Engineer: A tryptophan stands out among the charged side chains on the helices of our target, a bacterial DUF3574 domain-containing protein.

The target sequence is: MQKQTLVQLFLPLRDNEGVPYPRQLFDELRAELTDVHGGVTAYLHAPAAGAWEDDDGAVQRDQVVLVEVMADHLDHAWWARYRGELEQRFGQEEILVRAFPVERV

The starting antibody Fv is: VH: QVQLQESGPGLVKPSQTLSLTCSFSGFSLSEWIYTSGWIRQPSGKGLEWLAHIRSKGDKAYNPSLKSRLTISKDTSKNQVSLKITSVTAADTAVYFCAHSRGLSYFFQYWGQGTLVTVSS VL: DIQMTQSTSSLSASVGDRVTITCRASQSIDASLNWYQQKPGKAVKLLIYYASRLQSGVPSRFSGSGSGTDYTLTISSLQQEDFATYFCQQSNDKPLTFGQGTKLEIK

Structure prediction before any mutation:
Amino acid sequence: MQKQTLVQLFLPLRDNEGVPYPRQLFDELRAELTDVHGGVTAYLHAPAAGAWEDDDGAVQRDQVVLVEVMADHLDHAWWARYRGELEQRFGQEEILVRAFPVERV
Amino acid sequence: QVQLQESGPGLVKPSQTLSLTCSFSGFSLSEWIYTSGWIRQPSGKGLEWLAHIRSKGDKAYNPSLKSRLTISKDTSKNQVSLKITSVTAADTAVYFCAHSRGLSYFFQYWGQGTLVTVSS
Amino acid sequence: DIQMTQSTSSLSASVGDRVTITCRASQSIDASLNWYQQKPGKAVKLLIYYASRLQSGVPSRFSGSGSGTDYTLTISSLQQEDFATYFCQQSNDKPLTFGQGTKLEIK
């Protein structure tokens, strides 16, 4: 049984003007997190694949990418710095990063 | 504030090896994620990417010069180096080192450049 | 290799002008297009990344747009310090390639 921390990053799929972020932005952050922490899992939390999708920007604004990282421990300084770098890259005032302890069975 | 400073020989004779060094301040090459590289500019011409090295040591080279290029880093000296073998007049250029705090290929920080002239 | 073309090698403009610089890729680069400013004797400065994202510390008069193969850099009200050479660069594929530059000169 190994004690770890699960870190969650909640990233918008589209900027504040409704424009999709380039795919390479997400590819680069996955590669960065994989290099430091090993496995990275990303989930799309949005109704983007639904039959109700239209050209309304409001629907696209609800799309969120959840990125999960398993870490041996929570390095607060490292994550605060990385969150700041992501806020700059995404042009966002705040990106939600949260963490909680987990047990790996 | 990240700062980069190139150091090079100024003048190199044809067929010799050109050695360049980039020294960093405000950033440590022992940090976990970055991309550092070299770009050159012949007088009055455009920019040409030469090589990069990443924090884990993986490297890439411009295919047109690949057999002549070697990029390396020395984390204890906080330096990235480039060697170009068998130089000719076509290698006369201003050489820049450049840096990204991530694995991105847009370079956030550049040195001022160092002129290298290849001449007999 | 992806060829980057800046069709205009030099532009003359006056302070206060709106200036547009264009860049074309030989194939689609999916907005992986960056803009740099170069002045003699100075370090090159990143202005725009991913076609439209403004680098921290760059004045808001700079903006970028485009998709596919066609991209533009716009300076909405030209300032004295903006006279420089501007390069586009694609980061979609290696080798990384640059446009040949557009020199912006005072009229």

Analyst: Every structure and binding outcome here is a computed prediction, not a measurement. Numbering runs sequentially along each chain, without an antibody scheme.

Engineer: Should leucines in place of light-chain Asp30 and Ser32 go into the affinity-maturation round?

Analyst: No; they seem to undermine predicted binding. Both replace polar CDR-L1 side chains with hydrophobic ones, but neither this design nor the start docks reliably, so contacts cannot explain it.

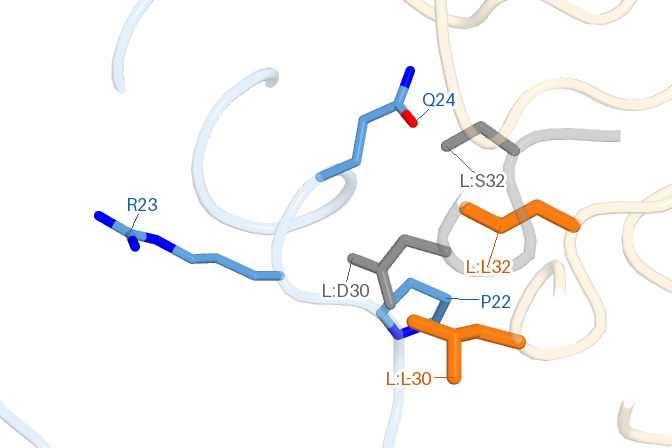
Leucines in place of light-chain Asp30 and Ser32, with old side chains gray, new ones orange, and target Pro22, Arg23 and Gln24 blue. Dashes in these pictures mark polar contacts in a single prediction; only those that persist from model to model count as bonds in the text.

Engineer: Evaluate isoleucine in place of heavy-chain Arg101 with glutamine in place of heavy-chain Gly102: better, worse or equivalent?

Analyst: A worse binder, by prediction. CDR-H3 gives up a charge and a flexible glycine, again with no dependable pose to interpret. The start remains the parent sequence.

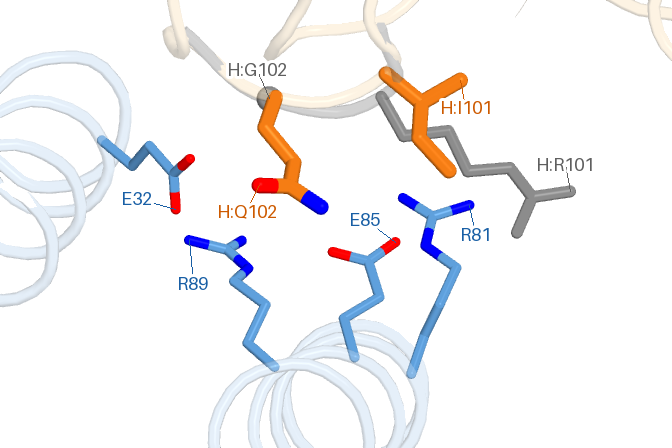
Isoleucine and glutamine in place of heavy-chain Arg101 and Gly102, with target Glu32, Arg81, Glu85 and Arg89.

Engineer: Does glutamine in place of light-chain Arg53 weaken the interaction?

Analyst: No, the modelled interaction tightens greatly. A credible pose appears, with this CDR-L2 glutamine against target Tyr21 and Pro22. A shorter, neutral side chain probably suits that loop better than a long, positive one. This becomes the parent sequence.

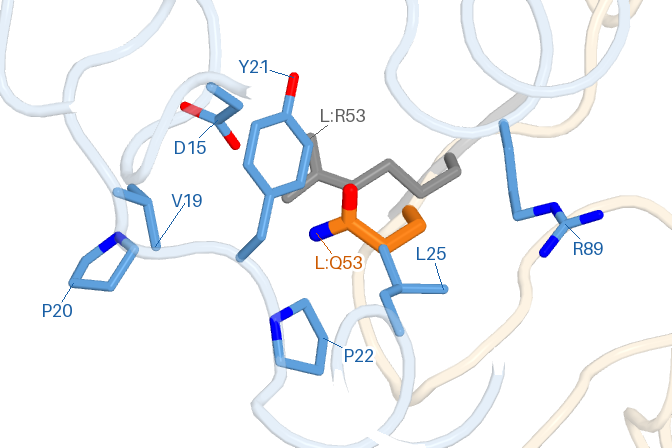
Glutamine in place of light-chain Arg53, with target Asp15, Tyr21, Pro22 and Arg89.

Engineer: Before I order glutamine in place of heavy-chain Gly102 with serine in place of heavy-chain Tyr105, do they hurt binding?

Analyst: No, they are predicted to help, and both carry forward. Gly102 only grazes target Glu32 and Arg89, whereas glutamine lies against Arg89 and hydrogen-bonds to it and to target Glu28. An amide both donates and accepts hydrogen bonds, which may suit these opposite charges. Neither residue at 105 keeps a steady contact.

Elsewhere, heavy-chain Glu31 gains a salt bridge to target Arg81, and heavy-chain Arg101 no longer crowds that positive charge, though some hydrogen bonds go. Neither mutation can take sole credit.

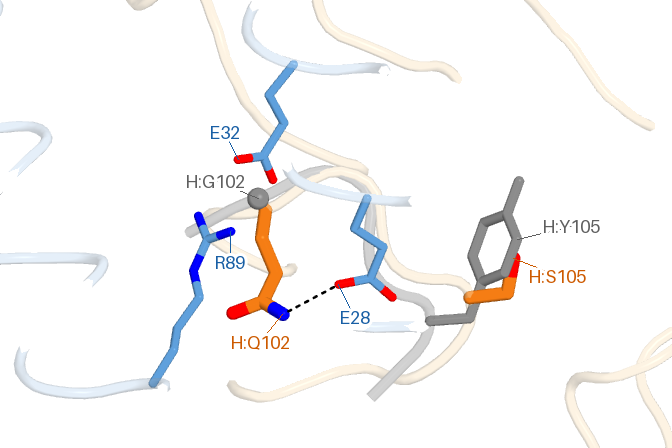
Glutamine and serine in place of heavy-chain Gly102 and Tyr105, with target Glu28, Glu32 and Arg89.

Engineer: Should methionine in place of heavy-chain Phe106 with isoleucine in place of light-chain Tyr49 be avoided?

Analyst: Yes, predicted binding drops sharply, leaving no reliable pose. Phe106 in CDR-H3 only brushes target Glu28, and framework Tyr49 skims target Leu25 and Arg89. Such light contacts explain little; perhaps the rings support the binding loops.

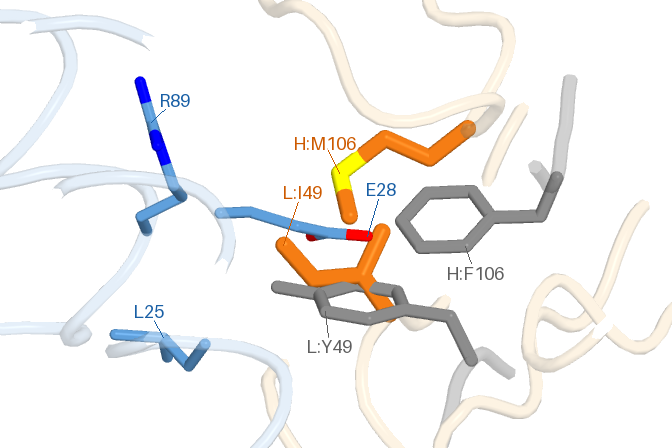
Methionine in place of heavy-chain Phe106 and isoleucine in place of light-chain Tyr49, with target Leu25, Glu28 and Arg89.

Engineer: True or false: with aspartates in place of heavy-chain Glu31 and Trp32, the antibody no longer binds as well as the parent sequence.

Analyst: False; it is expected to bind about as well. In CDR-H1, position 31 loses its salt bridge to target Arg81. Asp32 keeps tryptophan's contacts with target Val36 and Trp78 and adds a hydrogen bond to Trp78, possibly compensating. The parent sequence stays.

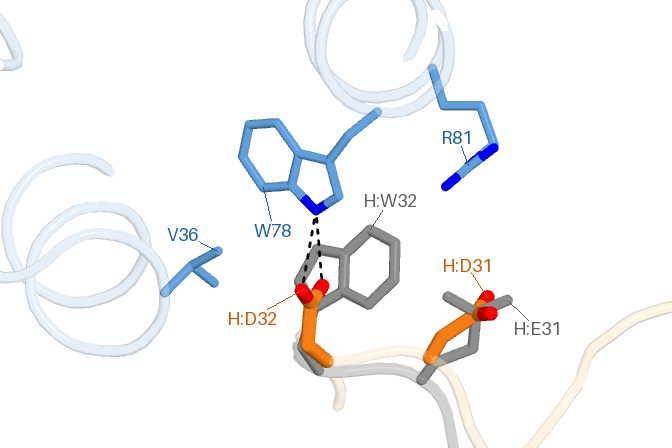
Aspartates in place of heavy-chain Glu31 and Trp32, with target Val36, Trp78 and Arg81.

Engineer: Should tryptophan in place of heavy-chain Arg101 with phenylalanine in place of light-chain Tyr50 go into affinity maturation?

Analyst: No; they seem to undermine modelled binding severely, and the pose becomes uncertain. In the parent sequence, Arg101 forms a salt bridge with target Glu85, while Tyr50 lies against target Pro22, Gln24, Leu25 and Glu28, hydrogen-bonding to the last. The missing charge, missing hydroxyl or added bulk could each matter.

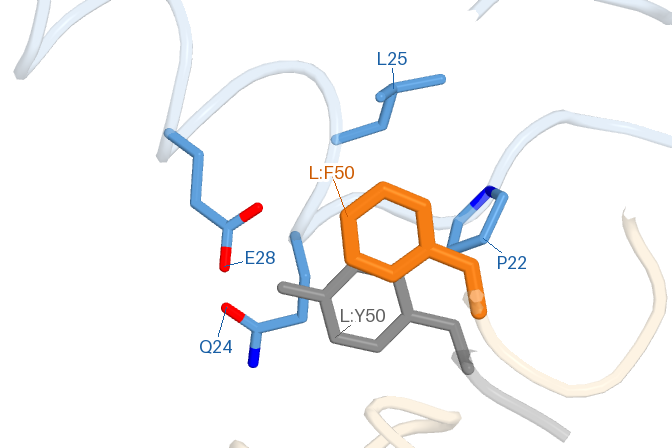
Phenylalanine in place of light-chain Tyr50, with target Pro22, Gln24, Leu25 and Glu28.

Engineer: Evaluate glutamate in place of light-chain Asp30 with proline in place of light-chain Tyr50: better, worse or equivalent?

Analyst: A far worse predicted binder, without convincing docking. Asp30 has a salt bridge to target Arg23 and a backbone hydrogen bond to target Gln24. Glutamate keeps the charge, while proline removes Tyr50's aromatic ring and constrains CDR-L2, making it the likelier, though unproven, cause.

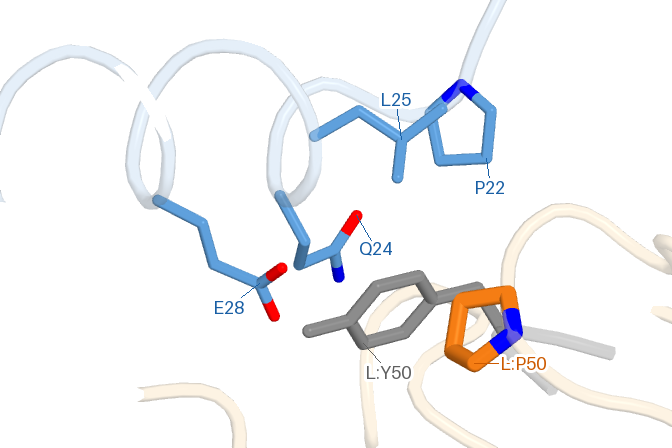
Proline in place of light-chain Tyr50, laid onto the parent sequence's pose, with target Pro22, Gln24, Leu25 and Glu28.

Engineer: Does valine in place of heavy-chain Trp32 with aspartate in place of heavy-chain Gln102 weaken the interaction?

Analyst: Yes, the computed interaction weakens greatly, and no trustworthy pose remains. Valine offers target Val36 and Trp78 less surface, although a small residue is tolerated there in the double-aspartate design. Aspartate at 102 may fall short of target Arg89 and repel target Glu28, both partners of the glutamine.

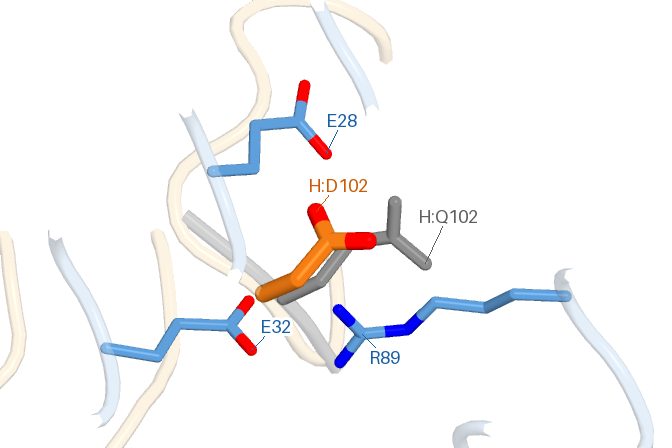
Aspartate in place of heavy-chain Gln102, laid onto the parent sequence's pose, with target Glu28, Glu32 and Arg89.

Engineer: Before phenylalanines in place of heavy-chain Gln102 and Leu103 go on the order sheet, do they hurt binding?

Analyst: Yes, predicted binding suffers badly. Phe102 rests against target Glu85 and Arg89 but cannot make glutamine's hydrogen bonds. Phe103 keeps leucine's contacts with target Ala31 and Glu32 and reaches Asp35. Light-chain contacts also rearrange, with Tyr50 losing its packing against target Gln24 and Glu28. The added rings apparently cannot repay these losses.

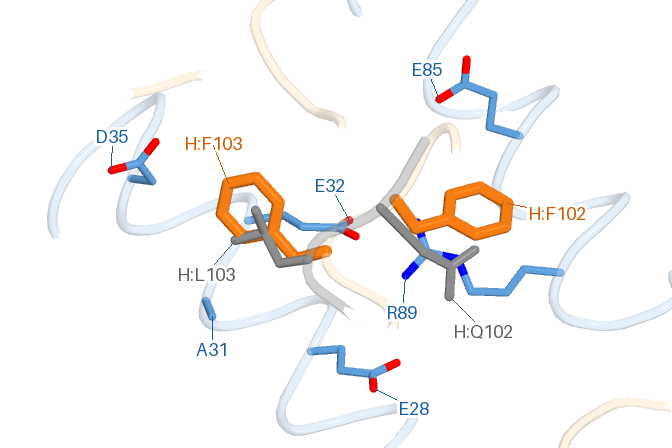
Phenylalanines in place of heavy-chain Gln102 and Leu103, with target Glu28, Ala31, Glu32, Asp35, Glu85 and Arg89.

Engineer: Should glutamate in place of heavy-chain Arg101 with lysine in place of heavy-chain Gln102 be avoided?

Analyst: Yes, modelled binding drops steeply, and docking becomes unreliable. In the parent sequence's pose, glutamate would face target Glu85 and lysine target Arg89, plausibly replacing a salt bridge and hydrogen bonds with repulsion.

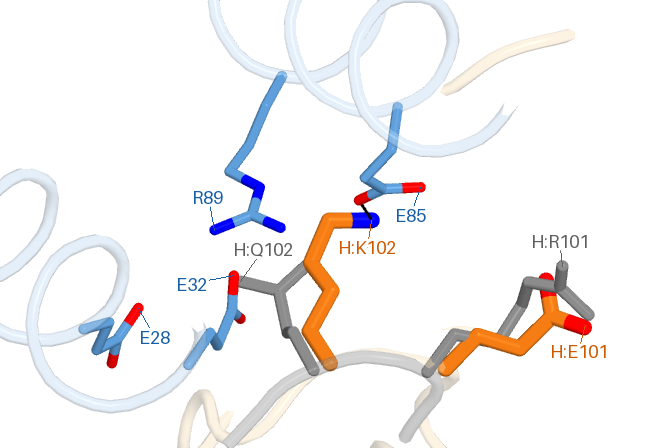
Glutamate and lysine in place of heavy-chain Arg101 and Gln102, with target Glu28, Glu32, Glu85 and Arg89.

Engineer: True or false: with asparagine in place of heavy-chain Leu103, binding falls below that of the parent sequence.

Analyst: True, it is predicted to bind far less well, with no settled pose. Leucine covers target Ala31 and Glu32, and its backbone hydrogen-bonds to Glu32. Small, polar asparagine probably covers that stretch of helix poorly.

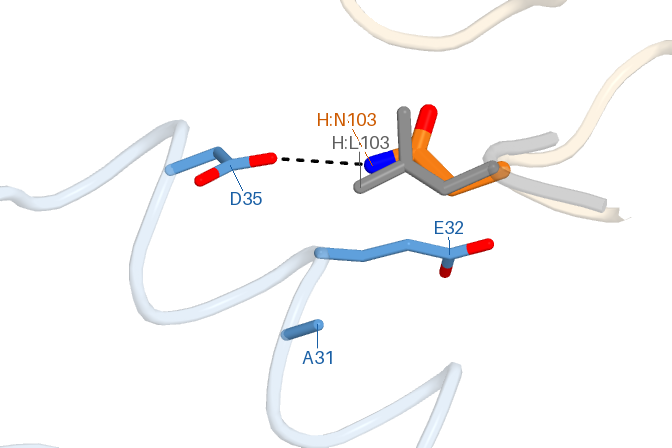
Asparagine in place of heavy-chain Leu103, with target Ala31, Glu32 and Asp35.

Engineer: Should tyrosines in place of heavy-chain Leu103 and light-chain Ala31 go into affinity maturation?

Analyst: Yes; they seem to boost predicted binding, and both join the parent sequence. Tyr103 keeps leucine's contacts, adds packing against target Glu28 and Asp35, and hydrogen-bonds to Asp35. Light-chain Ala31 hardly reaches target Gln24, whereas tyrosine there covers target Val19, Pro20 and Pro22, nonpolar partners suited to a ring.

The pose also shifts. Heavy-chain Trp32 leaves target Val36 for Tyr82 and Glu85, and heavy-chain Ile33 meets target Trp78. Heavy-chain Glu31 loses its salt bridge, and heavy-chain Gln102 its hydrogen bond to target Glu28. Either tyrosine, or both, could drive the gain.

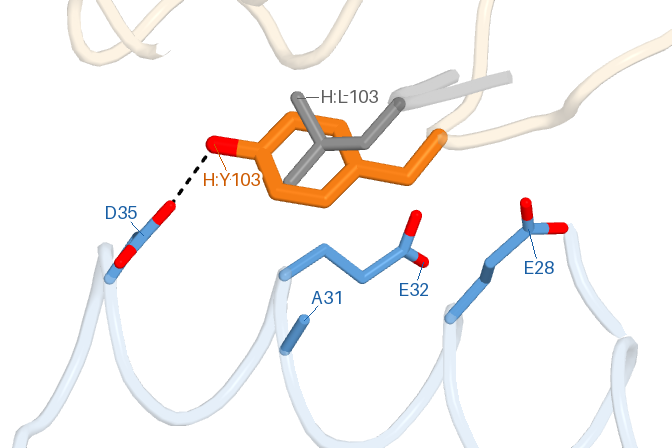
Tyrosine in place of heavy-chain Leu103, with target Glu28, Ala31, Glu32 and Asp35.

Engineer: Evaluate phenylalanines in place of heavy-chain Gln102 and Tyr103: better, worse or equivalent?

Analyst: A worse binder in the prediction. Position 102 still touches target Arg89, and 103 target Asp35, but both lose their hydrogen bonds to those partners. Heavy-chain Trp32 also slips off target Trp78, Arg81 and Tyr82. Packing alone seems a poor substitute for these polar groups.

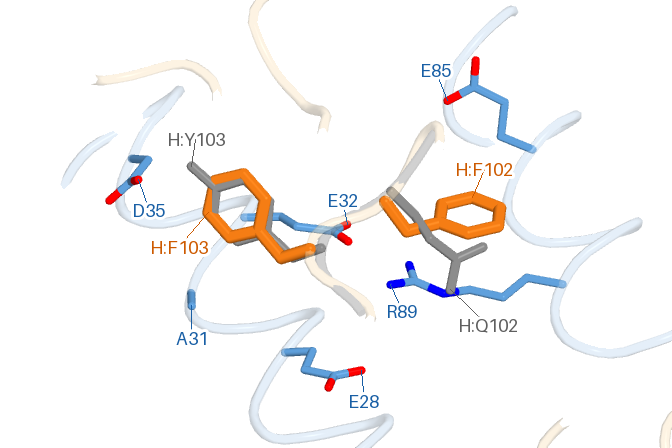
Phenylalanines in place of heavy-chain Gln102 and Tyr103, with target Glu28, Glu32, Asp35 and Arg89.

Engineer: Does proline in place of heavy-chain Tyr103 with serine in place of light-chain Tyr50 weaken the interaction?

Analyst: Yes, the predicted interaction is much weaker, and no pose is convincing. Proline lacks both the aromatic ring and the backbone NH that presumably bonds to target Glu32. Serine is probably too small to cover target Pro22 and Leu25 as Tyr50 does.

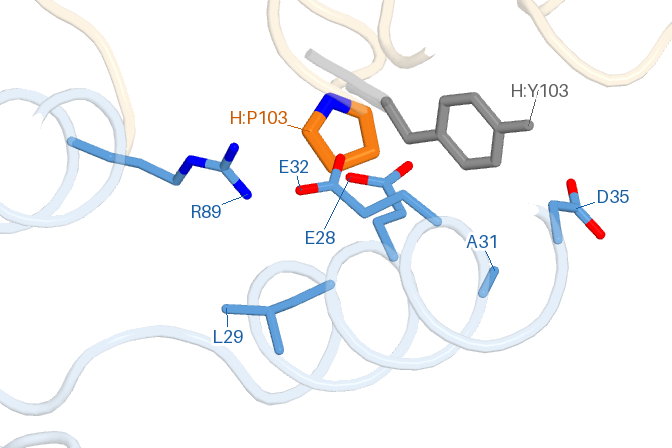
Proline in place of heavy-chain Tyr103, laid onto the parent sequence's pose, with target Glu28, Ala31, Glu32 and Asp35.

Engineer: Before I order lysine in place of heavy-chain Tyr103, does it hurt binding?

Analyst: Yes, computed binding suffers greatly, despite a new salt bridge to target Asp35. Lysine keeps the contacts with target Ala31 and Glu32 but loses the packing against Glu28 and Asp35, while heavy-chain Trp32 leaves target Arg81, Tyr82 and Glu85. Shape appears to matter more than charge on this acidic stretch.

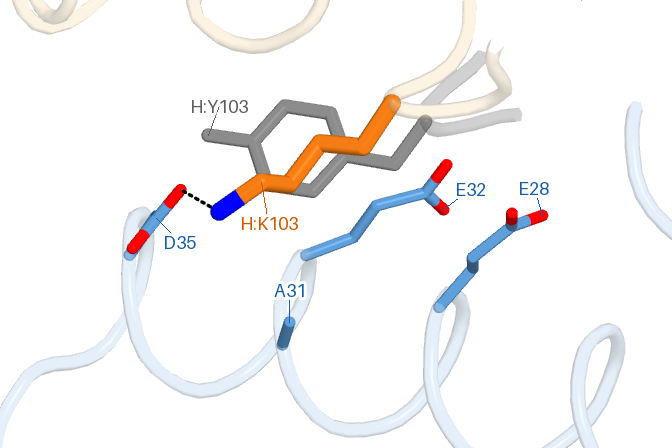
Lysine in place of heavy-chain Tyr103, with target Glu28, Ala31, Glu32 and Asp35.

Engineer: Should tyrosine in place of heavy-chain Arg54 with serine in place of light-chain Asp30 be avoided?

Analyst: Yes, predicted binding drops. Arg54 in CDR-H2 forms a salt bridge with target Glu28, whereas tyrosine finds no lasting partner. Asp30 rests against target Pro22 and hydrogen-bonds to the backbone of Arg23; serine merely grazes Pro22. Either loss could contribute.

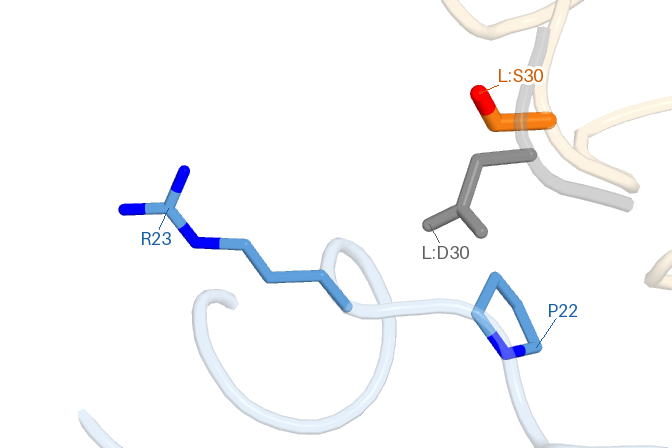
Serine in place of light-chain Asp30, with target Pro22 and Arg23.

Engineer: True or false: with glutamate in place of heavy-chain Gln102, the antibody no longer binds as well as the parent sequence.

Analyst: True, it is expected to bind less well, although the hydrogen bond to target Arg89 becomes a salt bridge. Nearby target Glu32 may repel the added charge. Heavy-chain Trp32 also trades target Arg81, Tyr82 and Glu85 for Val36, as in the Lys103 and Tyr54 designs, and heavy-chain Glu31's restored salt bridge apparently does not compensate.

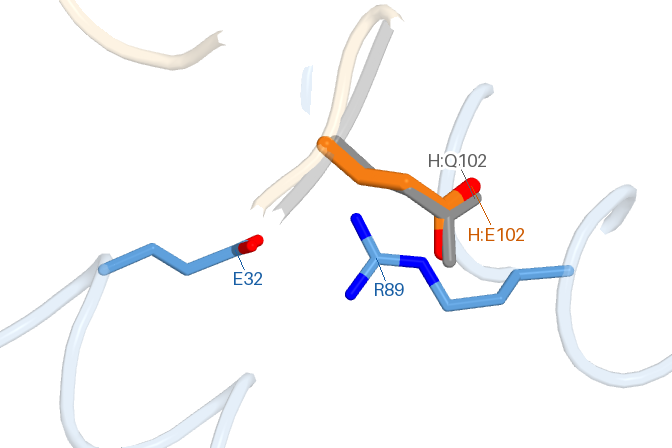
Glutamate in place of heavy-chain Gln102, with target Glu32 and Arg89.

Engineer: Which design comes out best overall?

Analyst: The one carrying heavy-chain Gln102, Tyr103 and Ser105 with light-chain Tyr31 and Gln53. Its predicted binding is far better than the start's, and its interface is modelled with confidence.

Its sequence is: VH: QVQLQESGPGLVKPSQTLSLTCSFSGFSLSEWIYTSGWIRQPSGKGLEWLAHIRSKGDKAYNPSLKSRLTISKDTSKNQVSLKITSVTAADTAVYFCAHSRQYSSFFQYWGQGTLVTVSS VL: DIQMTQSTSSLSASVGDRVTITCRASQSIDYSLNWYQQKPGKAVKLLIYYASQLQSGVPSRFSGSGSGTDYTLTISSLQQEDFATYFCQQSNDKPLTFGQGTKLEIK

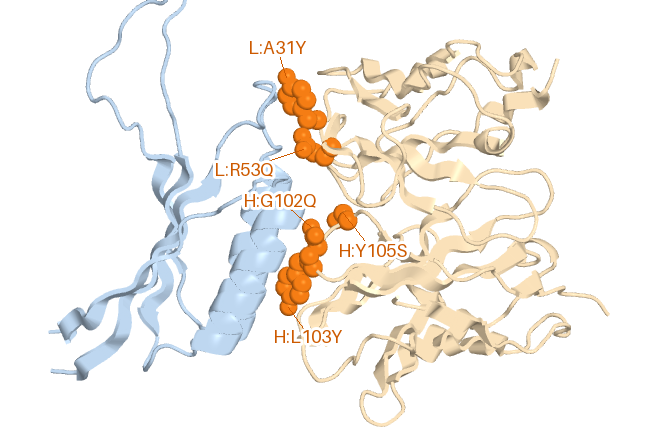
The whole final complex, with the target pale blue, the antibody pale orange, and side chains that differ from the start as orange spheres.

Engineer: What does this target want from a binder?

Analyst: On the helices, the predictions favor packing combined with hydrogen bonding: a neutral amide at heavy-chain 102 for target Arg89, and a hydroxyl-bearing ring at heavy-chain 103 spanning target Glu28 to Asp35. Heavy-chain Arg54 and Ser105 give target Glu28 polar partners. Heavy-chain Trp32 and Ile33 cover target Trp78 and Tyr82, though position 32 shows some tolerance.

Around the target's proline-containing loop, they favor neutral glutamine at light-chain 53 and tyrosines at light-chain 31 and 50, with light-chain Asp30 and Tyr49 retained. They disfavor charge or phenylalanine at heavy-chain 102, asparagine or lysine at 103, replacing heavy-chain Arg101, and proline in place of contacting tyrosines, although much of that evidence comes from paired mutations. Even on this highly charged surface, a new salt bridge need not improve predicted binding.